Researcher: The target is 5-formyltetrahydrofolate cyclo-ligase from Pseudomonadota: MKKSLRQTALAYRNELQPEEIKALSQEISASLSTLLQTFQPCTVGLFYPTRREPNVLEIMNNLALKGFHWALPVCCESPTGAFLKFAQFAPNDELEPGRYDIPVPKFKSWVQPDVLLIPCLAFHREGARLGYGAGWYDRTLSQMPEKPVTVGVAYALTEFQDNFSEQHDELLDYVLTERELIFSHSGTS

The starting nanobody, numbered sequentially along its chain, is: EVQLVESGGGVVQPGGSLRLSCAASGFTLSRYFMYWYRQAAGIERELIASIALGGLTYYVDSVKGRFTISRDNSENTMYLQMNSLRAEDTGLYYCAKHESDSVPIPDLPRGPLYWGQGTLVTVSS

Predicted structure:
Amino acid sequence: MKKSLRQTALAYRNELQPEEIKALSQEISASLSTLLQTFQPCTVGLFYPTRREPNVLEIMNNLALKGFHWALPVCCESPTGAFLKFAQFAPNDELEPGRYDIPVPKFKSWVQPDVLLIPCLAFHREGARLGYGAGWYDRTLSQMPEKPVTVGVAYALTEFQDNFSEQHDELLDYVLTERELIFSHSGTS
Amino acid sequence: EVQLVESGGGVVQPGGSLRLSCAASGFTLSRYFMYWYRQAAGIERELIASIALGGLTYYVDSVKGRFTISRDNSENTMYLQMNSLRAEDTGLYYCAKHESDSVPIPDLPRGPLYWGQGTLVTVSS
């Protein structure tokens, strides 16, 4: 089920041209900055964009977010499974290649995000998200003693109409696209 | 049917405290940004505090450190604890939520809001 949905979502994403990705990234980053201004300054887990993901790193340049702190995910592996830790990151910090050649901070100062931006290959507006299948974010969220506010970041055209979530999936609190902020938590009674 | 019902207002001396309640029905409070606004006579409503899913809060400078927003998801109720009240805190206090399950980007951060009827707070010297 999810494998076929991933193939469909990848096909949609692979049709995006670089200039479209740049324009969508600018819209998403502006909207993320507006959303974050509705919180007191806190620590935000970013992601380094790969595979035609939106570039959310642009928000670090927004002066309205002065006082916020940033972090990037670092893939960690153990005998019981793979998970993410978050390393403090500032715009001038040195990066090095991490797992999958995704840049990570060279010096690892571990932090716990208050808000976590989660890249979504696809989503359902009730908070289901589709990643690349390795389960990094799900495992990480399930293990966090204090769960952050989760904000899925996705392109609007990758919204699926059928809720593909499974019983143990960690649902997003919000989904932000270039068109709207969706209040997506469905863990209501 | 969506309803927001504010309560807990009253008359209090400067320096006193009040706790306002916003009882919600027809929706699950924890799925939305929830807001407290206030309106002094002859002035437009102003945002004073908000609470997001997961408990992250925001306060305007004039109330920061004196007011605390919280919620009880089992009671589907939001609260505003107001301490060290001042005469300028006098006004009609409203809770609010976004009208829909999403906010289009041009309308961020507020967009169209659904309002309660308000509860009056009078700080009288």

Modeller: All structures and outcomes here are computed predictions, with no experimental confirmation.

Researcher: The first design makes binder edits R31->K in CDR1 and A52->H in CDR2. R31 rests against target H185 and hydrogen-bonds to its backbone, while A52 touches target F39. True or false: predicted binding stays about the same?

Modeller: False; it improves, and both edits enter the baseline. K31 keeps arginine's contacts, while H52 hydrogen-bonds to target T38 and Y174 and lies against both and F39. Histidine probably reaches polar groups that alanine cannot, though this pair doesn't isolate its contribution.

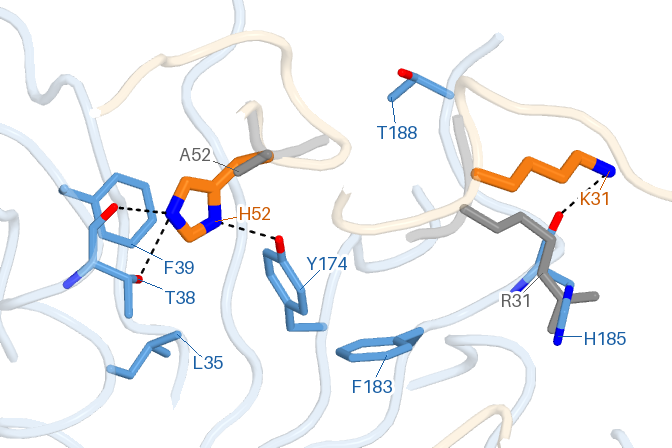
R31->K and A52->H near target T38, F39, Y174 and H185, with old side chains gray, new ones orange and target residues blue. The close-ups each come from a single predicted structure, whose polar contacts are dashed; the discussion ignores those that don't recur across predictions.

Researcher: Next come L56->N in CDR2 and L108->M in CDR3. L56 touches target F39, D114 and V149, and L108 touches target L35 and L181. Does predicted binding improve on the baseline?

Modeller: No, it falls steeply, and no reliable pose emerges. Polar asparagine may suit the largely hydrophobic patch poorly, but the more flexible methionine could share the blame.

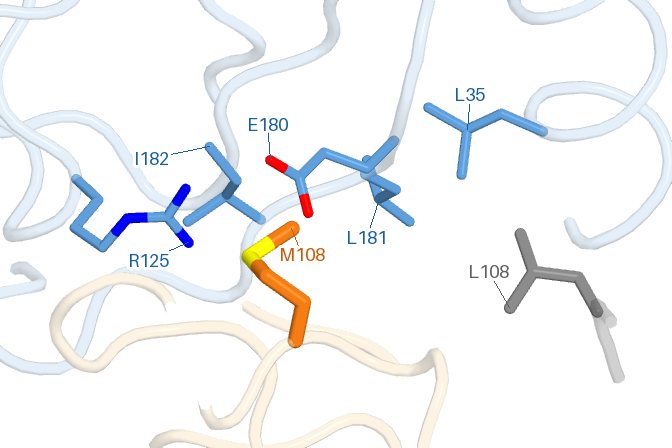
L108->M laid onto the earlier pose, near target L35 and L181.

Researcher: H52 hydrogen-bonds to target T38 and Y174. In CDR3, D101 pairs backbone to backbone with target F183 and hydrogen-bonds to target H185. How do H52->Y and D101->N look?

Modeller: Poor; modelled binding weakens. Y52 only leans on target T38, and N101 keeps just the backbone pairing. The pose shifts: binder K31 gains a salt bridge to target D173, while binder L53 loses its contacts. Tyrosine may be too long to reproduce histidine's bonds.

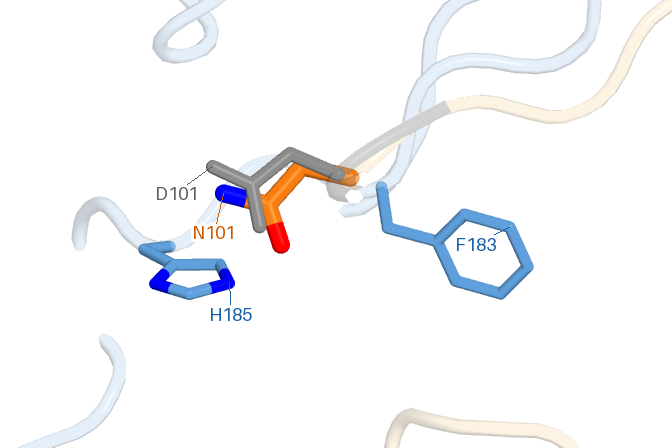
D101->N beside target F183 and H185.

Researcher: Now take D101->N alone, replacing the aspartate that contacts target F183 and H185. True or false: this design and the baseline should bind about equally?

Modeller: True, by prediction, and the baseline keeps D101. Asparagine loses target H185 but preserves the backbone bond to F183, so the charge seems dispensable. That points to tyrosine as the previous design's problem.

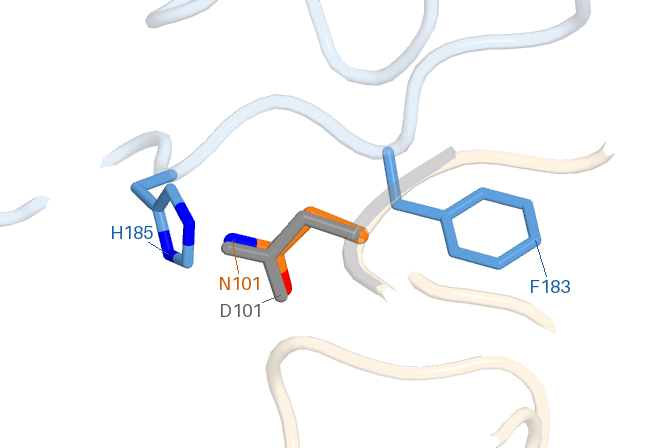
The single edit D101->N, with target F183 and H185.

Researcher: H52->S and D101->G shrink the histidine bonded to target T38 and Y174 and the aspartate paired with target F183. Is binding expected to improve?

Modeller: No, it is predicted to be far weaker, with no dependable pose. Serine is probably too short to bridge those partners, and glycine may loosen the paired CDR3 backbone.

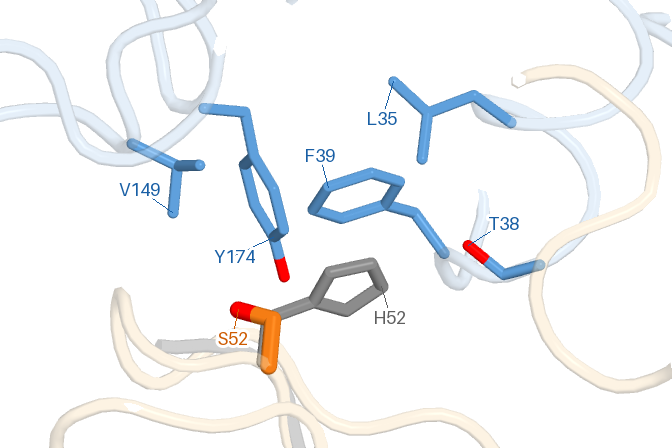
H52->S laid onto the earlier pose, near target T38, F39 and Y174.

Researcher: In CDR2, L53 touches target D173, Y174 and F183, and its backbone bonds to Y174. In CDR3, H98 also meets target F183. How do L53->R and H98->W look?

Modeller: Very poor; computed binding drops sharply, and the binder's placement is uncertain. Added charge and bulk may be hard to accommodate around target F183, though the two effects can't be separated.

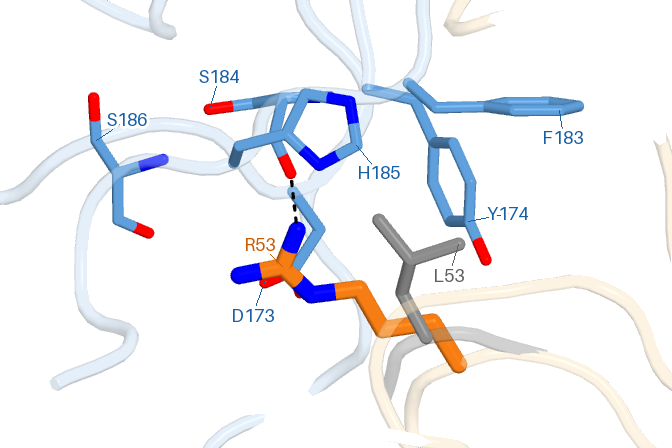
L53->R near target D173, Y174 and F183.

Researcher: K31->R and Y32->N change two CDR1 residues lying against target H185, with K31 also bonded to its backbone. True or false: predicted binding is unchanged?

Modeller: False; it improves, and this becomes the baseline. R31 touches target H185 without the hydrogen bond, and N32 only grazes target S186. The binder's framework K64 also loses its bond to target Q40. These contacts don't explain the gain.

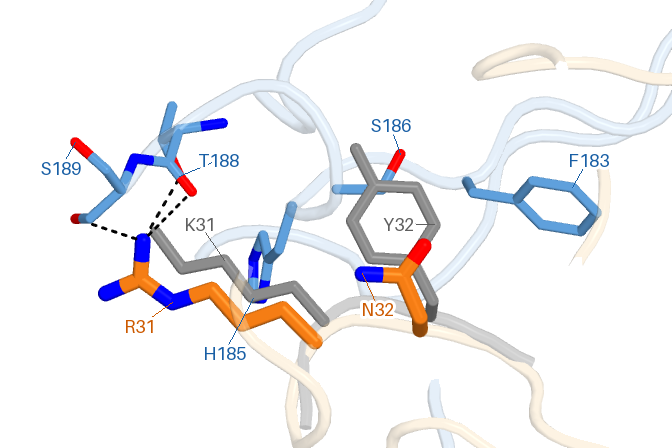
K31->R and Y32->N near target F183, H185 and S186.

Researcher: H52->T alone replaces the ring that bonds to target T38 and Y174 and rests on F39. Does that beat the new baseline?

Modeller: No, predicted binding is much worse. T52 holds no steady contact, and binder Y58 and Y59 lose their hold on target Q40. This isolates position 52, suggesting that histidine's reach and hydrogen bonds help seat the surrounding loop.

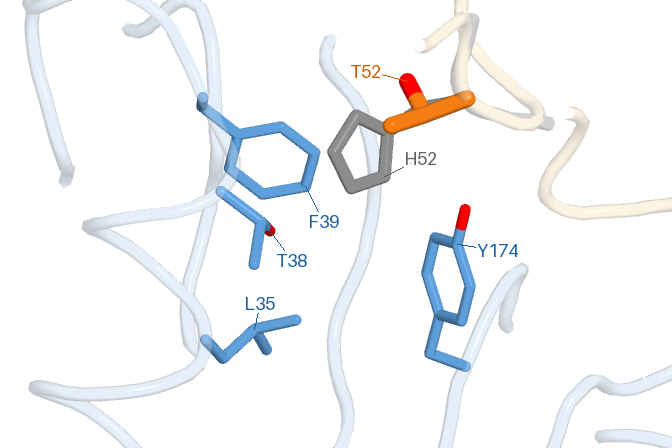
H52->T among target L35, T38, F39 and Y174.

Researcher: F27 in CDR1 has no lasting target contact, while binder L56 sits against target F39, D114 and V149. How do F27->Y and L56->S look?

Modeller: Very poor; expected binding deteriorates greatly, leaving no trustworthy pose. Serine probably gives up useful hydrophobic packing, although tyrosine could also disturb the shape of CDR1.

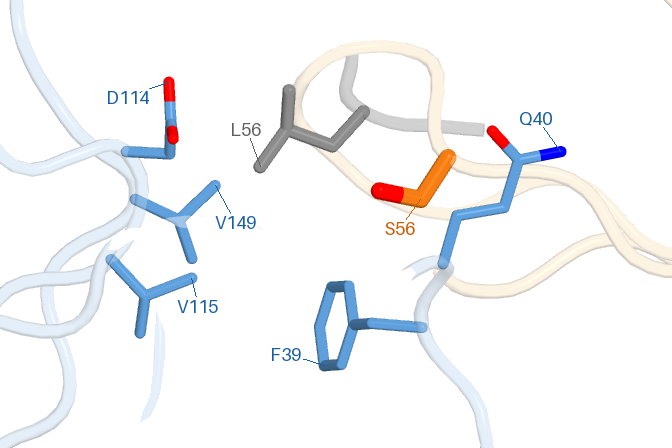
L56->S near target F39, D114 and V149.

Researcher: L56->S again removes the leucine from that patch, now with P109->G at a CDR3 position lacking steady target contact. True or false: this design matches the baseline?

Modeller: False; it is predicted to bind worse. S56 keeps only target F39, G109 makes no steady contact, and binder Y58 loses target F39 and Q40. Both serine designs suggest that position 56 needs more nonpolar surface, but neither isolates it.

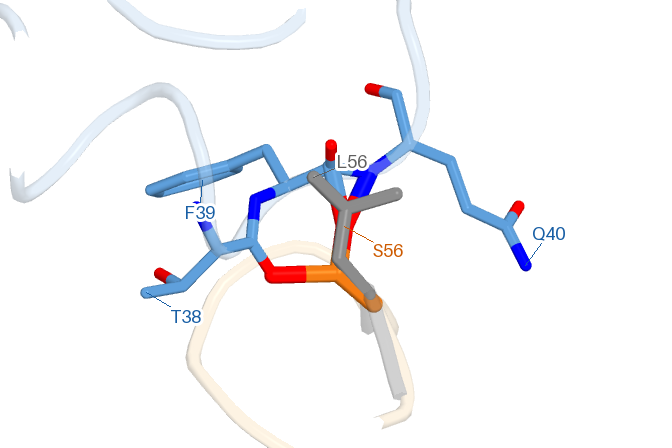
L56->S with the old binder laid onto the new pose, near target T38, F39 and Q40.

Researcher: In CDR1, T28 just brushes target S189, and binder L108 now lies against target L35, T38 and L181. Do T28->S and L108->N improve predicted binding?

Modeller: No, it declines severely, and the pose is unresolved. The likelier cause is asparagine, whose amide is costly to bury against two leucines, though the CDR1 edit may contribute.

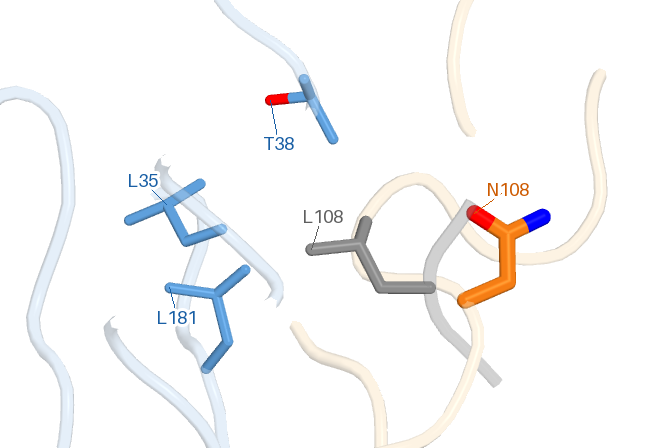
L108->N beside target L35, T38 and L181.

Researcher: Binder L56 covers target F39, D114 and V149, while I105 in CDR3 meets target S31, T34, L176 and L181. How do L56->V and I105->Y look?

Modeller: Very poor; modelled binding is far weaker, without a convincing pose. Valine is shorter and branches earlier than leucine, and tyrosine is much larger than isoleucine, so shape may matter alongside hydrophobicity.

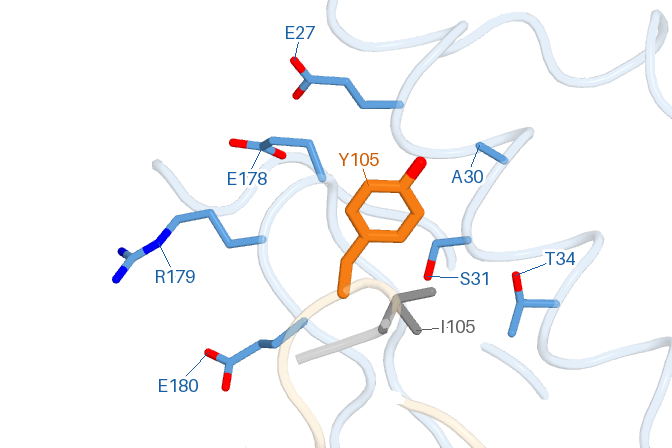
I105->Y near target S31, T34, R179 and E180.

Researcher: Binder R31 rests on target H185, and S100 in CDR3 skims target F183. True or false: R31->S with S100->T leaves binding about equal?

Modeller: False; predicted binding is much worse. Binder S31 makes only glancing contact with target S184, H185 and T188, while T100 still skims target F183. Lost packing against H185 is a plausible cause, though threonine could also strain CDR3.

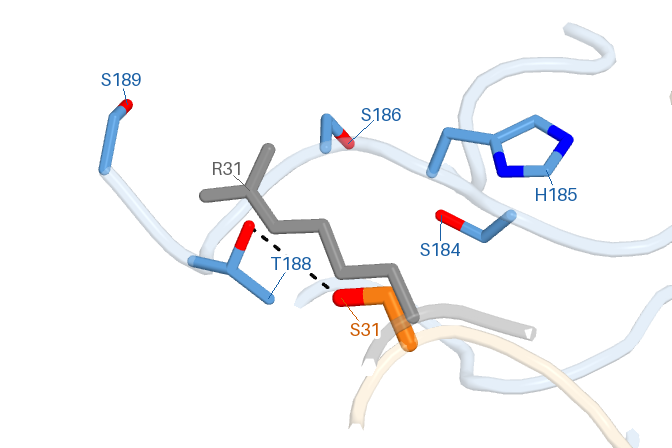
R31->S near target S184, H185 and T188.

Researcher: H52->M replaces the histidine bonded to target T38 and Y174, and L108->E replaces the leucine against target L35, T38 and L181. Is that an improvement on the baseline?

Modeller: No, computed binding falls a long way, and no pose is credible. Methionine cannot reproduce histidine's hydrogen bonds, and glutamate would bring charge to a mostly nonpolar patch. Either could be responsible.

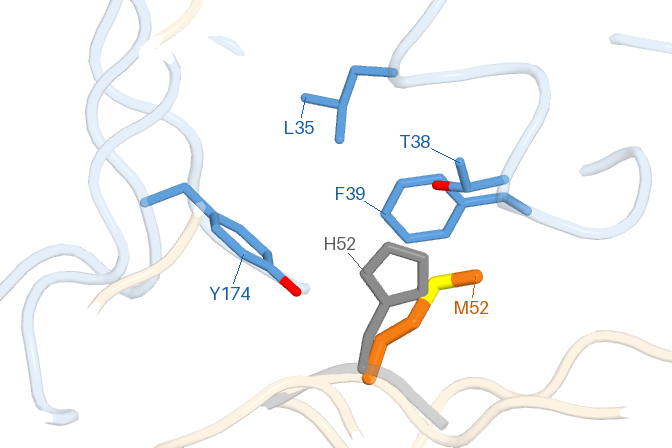
H52->M laid onto the earlier pose, near target T38, F39 and Y174.

Researcher: H52 bridges target T38 and Y174, and its neighbor L53 touches target D173 and Y174. How do H52->A and L53->I look?

Modeller: Very poor; predicted binding weakens markedly. A52 touches only target F39, whereas I53 keeps leucine's contacts and adds target F183. Losing histidine is the likelier cause, consistent with the single edit to threonine.

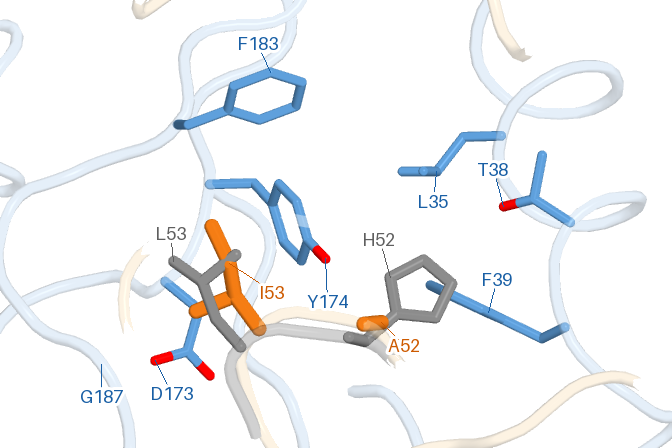
H52->A and L53->I near target T38, F39, D173, Y174 and F183.

Researcher: R31->H alone replaces the arginine resting on target H185. True or false: it binds about as well as the baseline?

Modeller: False; it is predicted to bind better, and the edit is kept. H31 lies against target H185 and hydrogen-bonds to its backbone, and binder K64 regains its bond to target Q40. Lysine and arginine make that backbone bond in earlier designs too, so the advantage may lie partly in histidine's more rigid ring.

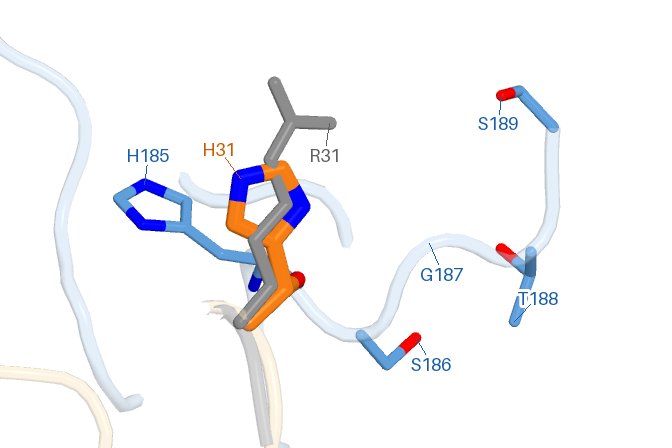
R31->H near target H185, S186 and T188.

Researcher: Which design is best overall?

Modeller: The one carrying R31->H, Y32->N and A52->H relative to the start. Its predicted binding is far better than the starting nanobody's, with moderate confidence in the interface. Its sequence is: EVQLVESGGGVVQPGGSLRLSCAASGFTLSHNFMYWYRQAAGIERELIASIHLGGLTYYVDSVKGRFTISRDNSENTMYLQMNSLRAEDTGLYYCAKHESDSVPIPDLPRGPLYWGQGTLVTVSS

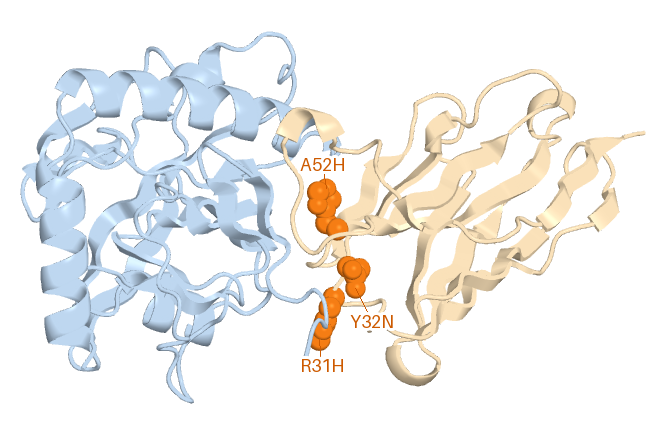
The final complex, with the target pale blue, the binder pale orange and side chains that differ from the start as orange spheres.

Researcher: What does this target want from a binder?

Modeller: The predictions favor histidine at binder position 52, bridging target T38 and Y174, and at 31, against target H185. Single edits support both. Paired edits suggest keeping aliphatic side chains of the existing shapes: L53 by target Y174 and F183, L56 on target F39 and V149, I105 by target T34 and L176, and L108 on target L35 and L181.

Binder D101 and V103 pair through their backbones with target F183 and L181, and position 101 tolerates losing its charge. Binder Y58, Y59 and K64 hold target Q40, though no edit tests them, and position 32 appears not to need an aromatic ring. The predictions argue against replacing H52 and, less directly, against a small side chain at 31, polar or charged ones at the leucine sites, and extra bulk at 98 or 105.